# Fitting a helical minibinder to pullulanase

An isoleucine sits in a surface loop of a Bacillaceae pullulanase, offering its branched, nonpolar side chain to a binder. That loop and the neighbouring strands, which mix charged and hydrophobic residues, form the target site for an 89-residue minibinder. All structures and binding effects here are computed, and none comes from an experiment.

Target sequence: MEITSHTVEKIEDPTGILIGDRYEFILQIEVPEDDDLYSEKGVYLKAIIAAVDDAVRVAQYQFFENVTNEYIDLELEDDEKEFIADYCKQQLE

Starting binder: SLSELERIKLAFKEVLDELAENGTPSEAKIRRFLDEIKNSKYGVAYETVKKLMYDPEYIASLRDFAQEGDSDEAIKRLEAFLKEELAAQ

Predicted complex (target, then binder):
């Protein structure tokens, strides 16, 4: 799994109810052709990233196919979640 | 009998409990929570809170917060926000 590009937008909380910061990341993902996530059109991940103190985690995610924007009902493995969280943490530093 | 603030906090707790347990709150519980704000002296906060309760990204963030066991903190912070909004009128 490789991340080839991203966008990031901070989620505003004017009420201050949430501790820490939340961001929406949109990540362009590349995987091998034999992966269930593979698509010739490419795939992107929309993720809510929680940053509390110096800890960053994936709070929510959904995969979509590029061009069609169709939802792909697949899950991240634990090591993939760690990879995504580490990538996003570096972009926020 | 419960104060306006206590009714708001209880209604919010019901939303948080559903988010933590079921991943999504019922429309009825969201509307009840918003109505308690709207029909109280904290009504100045209604439009702001309503916008957030129907924002999918915010709801996902709130669900994460509730599932991490932070519901009591969220309720405390809501109370602080409501009081600040009332004082700023």

The isoleucine is target I17, within a loop spanning I11 to I19. Binder helices 1, 3 and 5 touch this loop, while helix 4 reaches both the loop and the strands. Each mutant is made from and compared with the current lead, initially the starting binder.

## 1. E68->F

Binder E68, on helix 4, rests against target R57. Replacing it with phenylalanine leaves predicted binding about the same, so E68 stays. The ring also lies against target R57, suggesting that a negative charge is not essential for this contact.

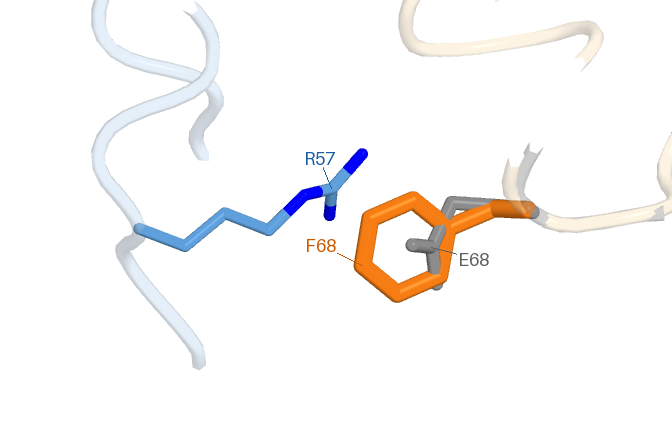
E68->F beside target R57, with the old side chain gray, the new one orange and the target residue blue. Throughout, dashed lines are the polar contacts of just the one model drawn; some don't hold up in repeat predictions, and the text doesn't count them.

## 2. E57->R

Binder E57, on helix 4, touches target I11 and I48 and lies near the similarly charged target E24. Arginine here is predicted to boost binding greatly, and this mutant becomes the current lead.

The new side chain keeps the isoleucine contacts and forms salt bridges with target E9 and E24. Turning repulsion into attraction probably explains the gain. Elsewhere, binder R77 picks up target I19, while binder D64 loses its salt bridge to target R22. Both chains now have an R57.

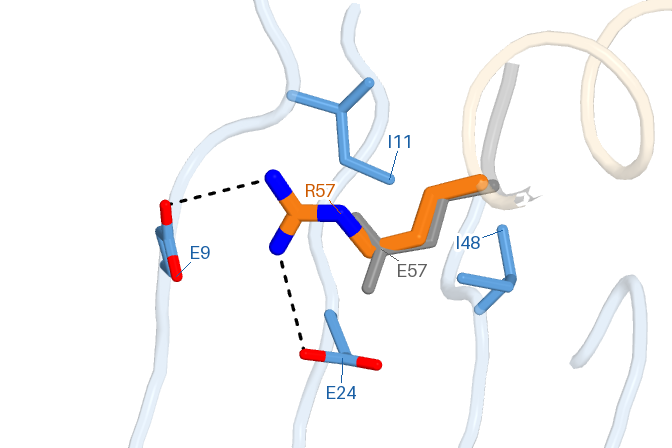
E57->R with target E9, I11, E24 and I48.

## 3. E68->R

This edit reverses the charge of binder E68, which touches target R57. The predicted effect is strongly negative, and the glutamate is retained. The mutant cannot be placed reliably on the target, so its contacts are unknown. Since neutral phenylalanine is tolerated, repulsion from target R57 is a plausible cause.

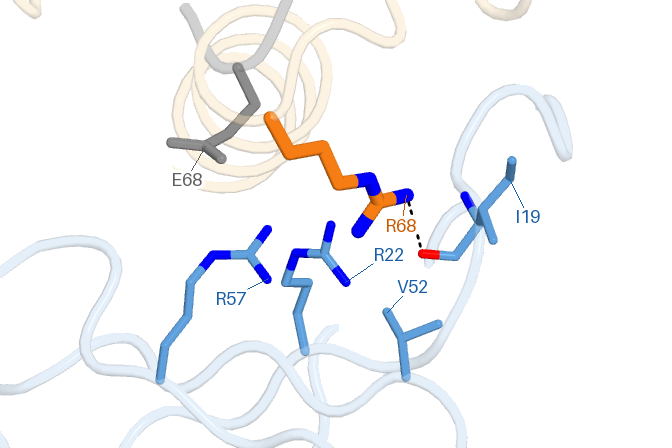
E68->R with target I19, R22, V52 and R57.

## 4. Y58->W

On helix 4, binder Y58 hydrogen-bonds to target D13 and lies against D13 and L18. Tryptophan makes little difference to expected affinity and is not adopted. It preserves these interactions and also reaches target I17. Either aromatic side chain can donate a hydrogen bond, which may make them interchangeable here.

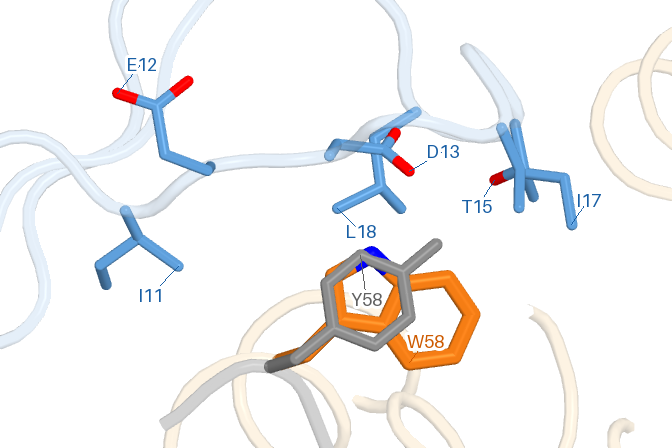
Y58->W among target loop residues including D13, T15, I17 and L18.

## 5. D64->Q

In the current lead, D64 on helix 4 forms a salt bridge with target R57 and touches target A59. Glutamine is predicted to diminish binding sharply, so D64 remains. The neutral amide still meets A59, but the salt bridge disappears, as does binder E68's contact with target R57. The negative charge at 64 appears to secure this part of the helix.

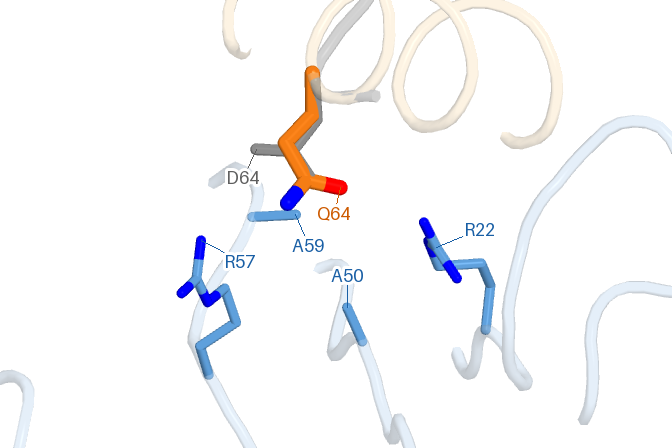
D64->Q with target R22, A50, R57 and A59.

## 6. R77->K

Binder R77, on helix 5, hydrogen-bonds to the backbone of target G16 and lies along G16, I17 and I19. A change to lysine is expected to reduce affinity and is set aside. Lysine touches G16 and I17 but loses the hydrogen bond and I19. Positive charge alone apparently cannot replace arginine's reach and hydrogen-bonding geometry.

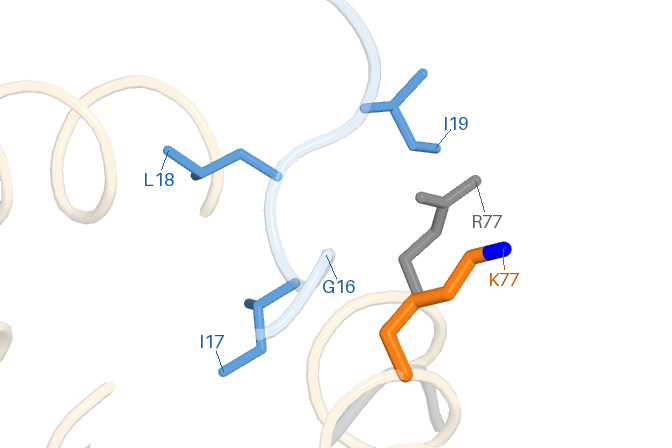
R77->K alongside target G16, I17, L18 and I19.

## 7. R63->K

Lysine replaces binder R63, a helix 4 residue that hydrogen-bonds to target Q60. The predicted effect is neutral, and the current lead stands. Lysine only grazes Q60, so that hydrogen bond probably contributes little.

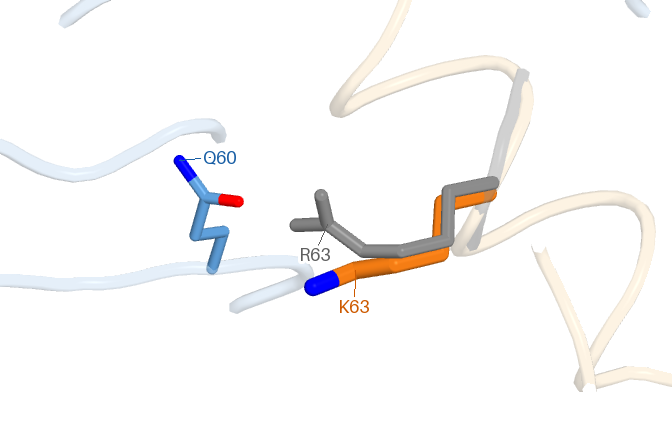
R63->K next to target Q60.

## 8. F81->L

Binder F81, on helix 5, sits against target T15. With leucine, the predicted effect is negative and large, so F81 is kept. Leucine still touches T15, but binder F12 loses target I17 and binder Y58 loses its hydrogen bond to target D13. The bulky ring may support the way several helices fit around the loop.

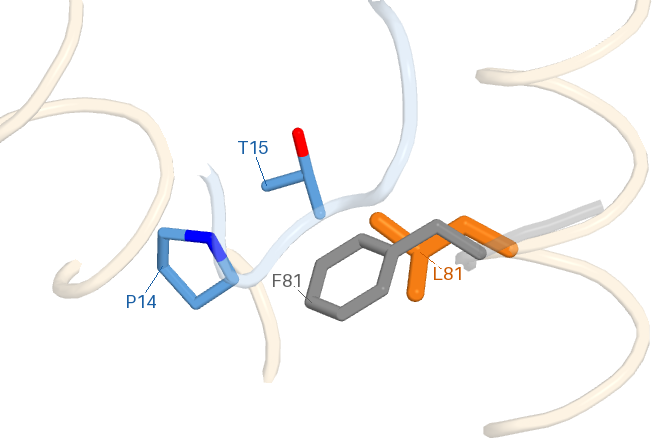
F81->L with target P14 and T15.

## 9. L78->P

Binder L78 contacts target I17 from helix 5. Proline is expected to reduce affinity substantially and is not carried forward.

The I17 contact survives, but binder T48, L52 and E73 lose target P14, T15 and I19, respectively. New helix 4 interactions with target T15, L18 and R22 do not compensate. Proline lacks the backbone NH used in helical hydrogen bonds, so it likely distorts helix 5 and shifts the interface.

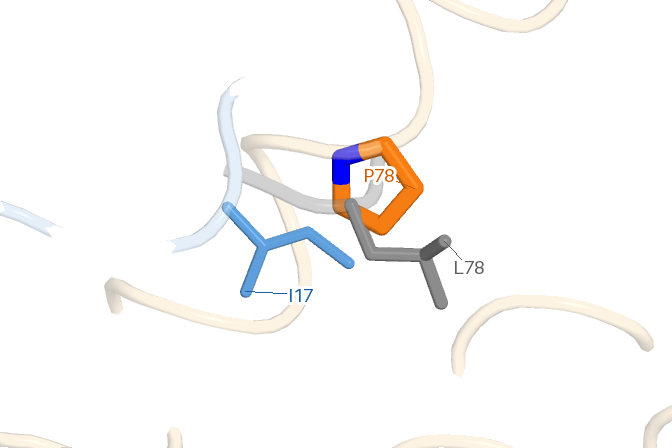
L78->P beside target I17.

## 10. R77->M

Methionine takes the place of binder R77, which spans target G16, I17 and I19 and bonds to the G16 backbone. This is predicted to diminish binding greatly, and arginine stays. Only the I17 contact remains. Methionine has neither a charge nor a side-chain hydrogen-bond donor, which may explain why it fares worse than lysine.

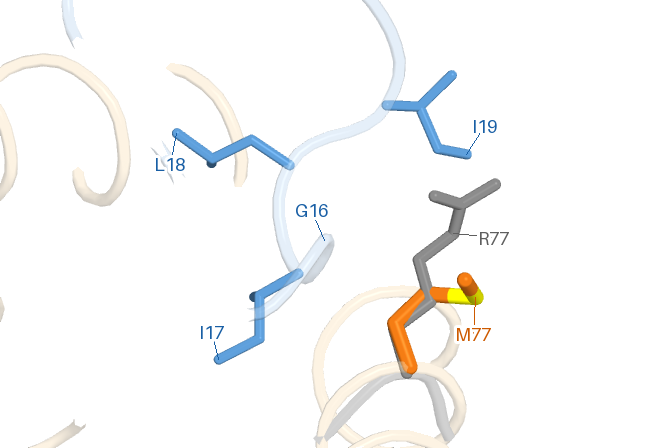
R77->M with the target stretch from G16 to I19.

## 11. R77->Y

Here binder R77, with its hydrogen bond to target G16 and its contacts along the loop, becomes tyrosine. The predicted effect is strongly negative, leaving the current lead in place. The ring touches target I17 and I19 but loses G16, and binder D64 regains its salt bridge to target R22. Covering the isoleucines seems insufficient without a positive group that reaches the loop backbone.

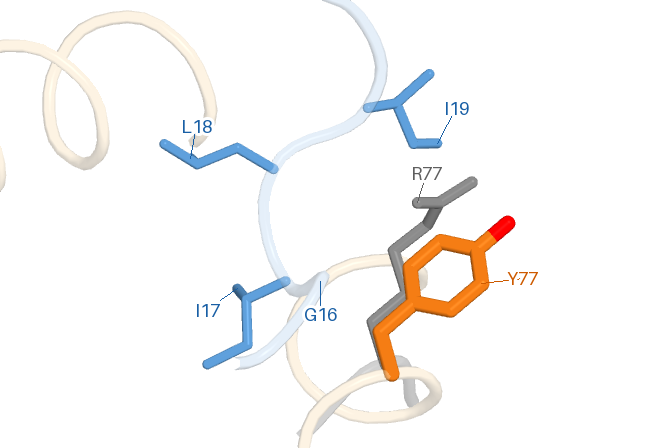
R77->Y with target G16, I17, L18 and I19.

## 12. S61->W

Binder S61, on helix 4, touches target R22. Tryptophan is expected to reduce affinity by a wide margin, so serine is retained.

The indole meets target L18 as well as R22, and binder Y58 gains a hydrogen bond to target T15. However, binder R63 loses its bond to target Q60, and binder D64 loses target R57 and A59. The large ring probably wedges helix 4 away from the strands.

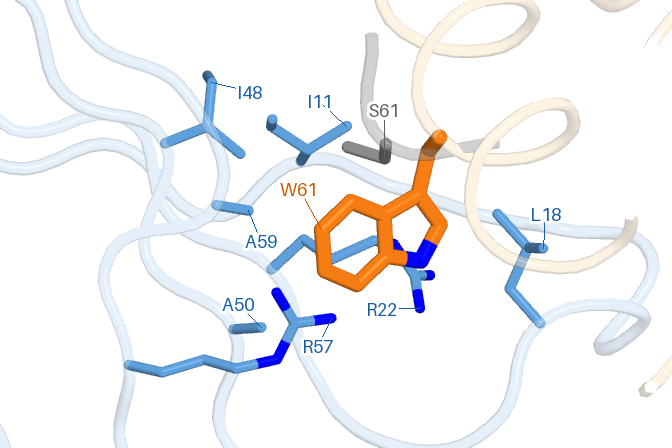
S61->W amid target residues including L18, R22, R57 and A59.

## 13. L78->I

Binder L78, which rests on target I17, becomes its isomer isoleucine. Predicted binding is essentially unchanged, and leucine stays. The I17 contact persists, suggesting that either nonpolar shape serves as long as the helix is preserved.

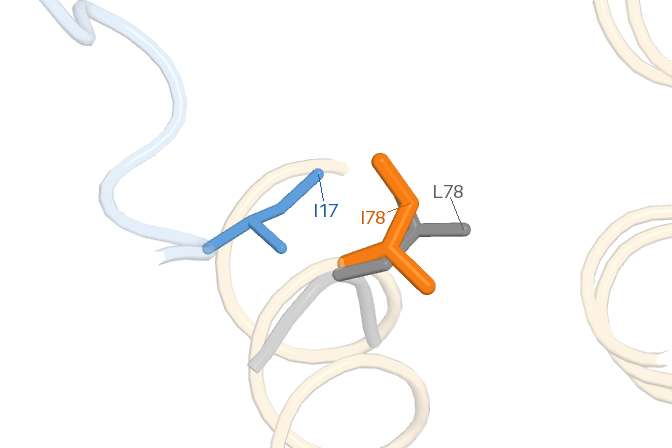
L78->I next to target I17.

## 14. F81->S

Serine replaces the ring of binder F81 that lies against target T15. The edit is predicted to diminish binding severely and is dropped. Serine keeps contact with T15 and even hydrogen-bonds to its backbone. As with leucine, the loss of aromatic bulk is the likely cost, and a new polar interaction does not repay it.

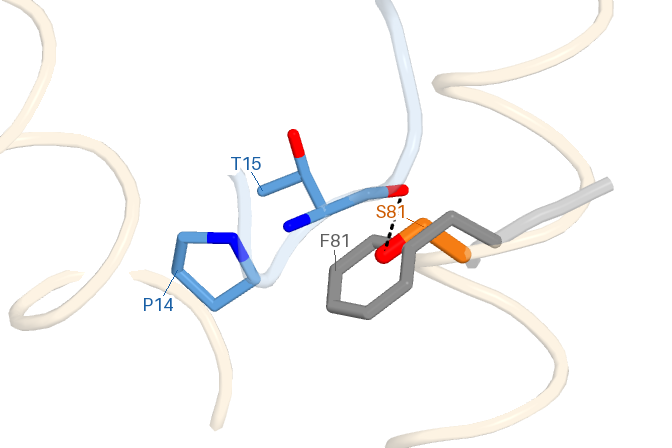
F81->S with target P14 and T15.

## 15. F65->L

Binder F65, on helix 4, lies against target L18 and I19. Leucine is expected to enhance affinity, and this mutant, which also carries E57->R, becomes the current lead.

Leucine keeps L18 and gives up I19. Meanwhile, binder S61 and L62 come into contact with target L18, and binder Y58 adds a hydrogen bond to target T15. The smaller side chain may let helix 4 settle more closely against the loop.

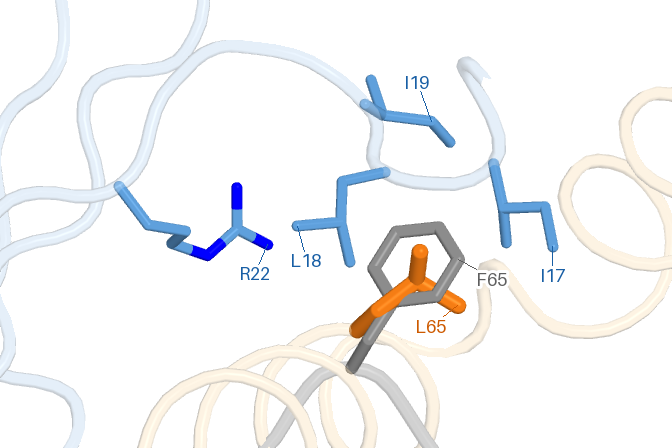
F65->L with target I17, L18, I19 and R22.

## 16. E73->K

Binder E73 touches target I19 from helix 5. Reversing its charge with lysine has a neutral predicted effect, so E73 remains. Lysine also touches I19, and the contact probably depends on the side chain's carbon stem more than on its charged tip.

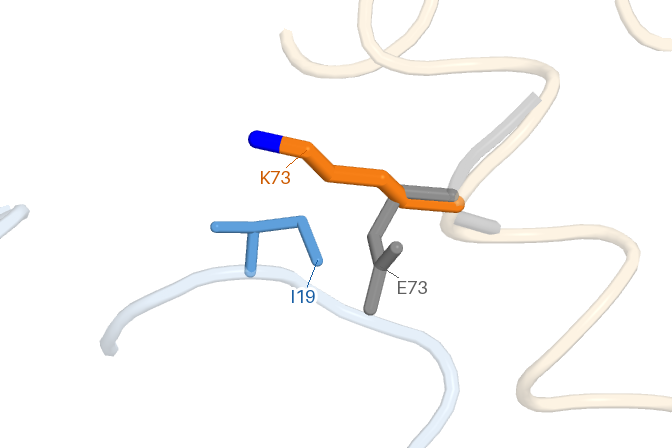
E73->K beside target I19.

## 17. Y58->W

With L65 in the current lead, binder Y58 hydrogen-bonds to target D13 and T15 and touches target L18. Tryptophan in this setting leaves expected affinity about level, and tyrosine is kept.

The indole retains D13 and L18 and gains target I17, but loses the T15 bond. Elsewhere, a backbone hydrogen bond links binder S61 to target R22, binder L65 reaches target I19, and binder F12 loses target I17. These gains and losses may roughly cancel.

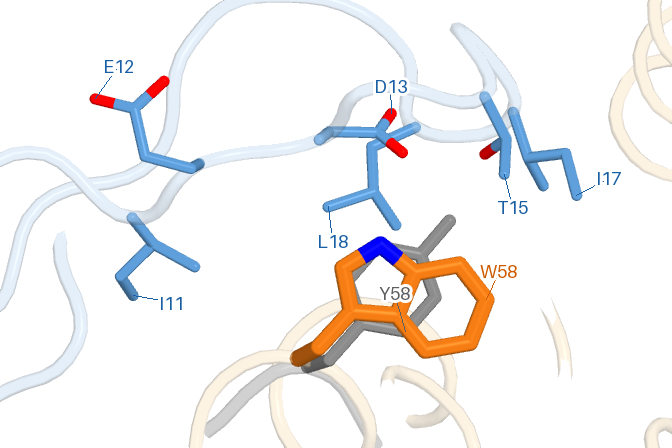
Y58->W with target loop residues including D13, T15, I17 and L18.

## What the target wants from a binder

The best design overall carries E57->R/F65->L, and its predicted binding is far better than that of the starting binder, with a confidently modelled interface.

Final binder: SLSELERIKLAFKEVLDELAENGTPSEAKIRRFLDEIKNSKYGVAYETVKKLMYDPRYIASLRDLAQEGDSDEAIKRLEAFLKEELAAQ

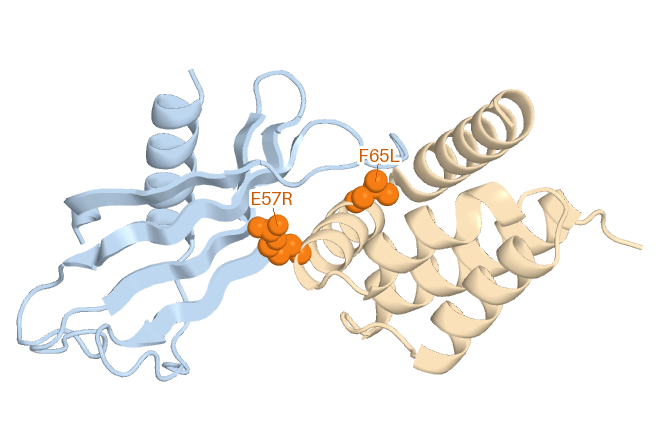
The whole final complex, with the target pale blue, the binder pale orange and the side chains from E57->R/F65->L as orange spheres.

Over the target's strands, the predictions favor matched charges. Binder position 57 suits an arginine that pairs with target E9 and E24 while resting on I11 and I48. Binder position 64 suits an aspartate, which in the final model pairs with target R22 and R57. Binder E68 also pairs with target R57 in that model, although phenylalanine is tolerated at 68 in the starting binder.

Along the target's loop, the predictions favor close fit. Binder position 77 calls for arginine to bond to the loop backbone, 81 for phenylalanine against target T15, and 78 for leucine or isoleucine against target I17. Around target L18, the preferred binder residues are a small serine at 61, leucine over phenylalanine at 65, and either tyrosine or tryptophan at 58. Binder positions 63 and 73 accept lysine with little predicted change.

The predictions argue against placing like charges opposite the target at binder positions 57 and 68, neutralizing 64, replacing the arginine at 77, shrinking 81, crowding 61 with a large ring, or putting proline into the helix at 78.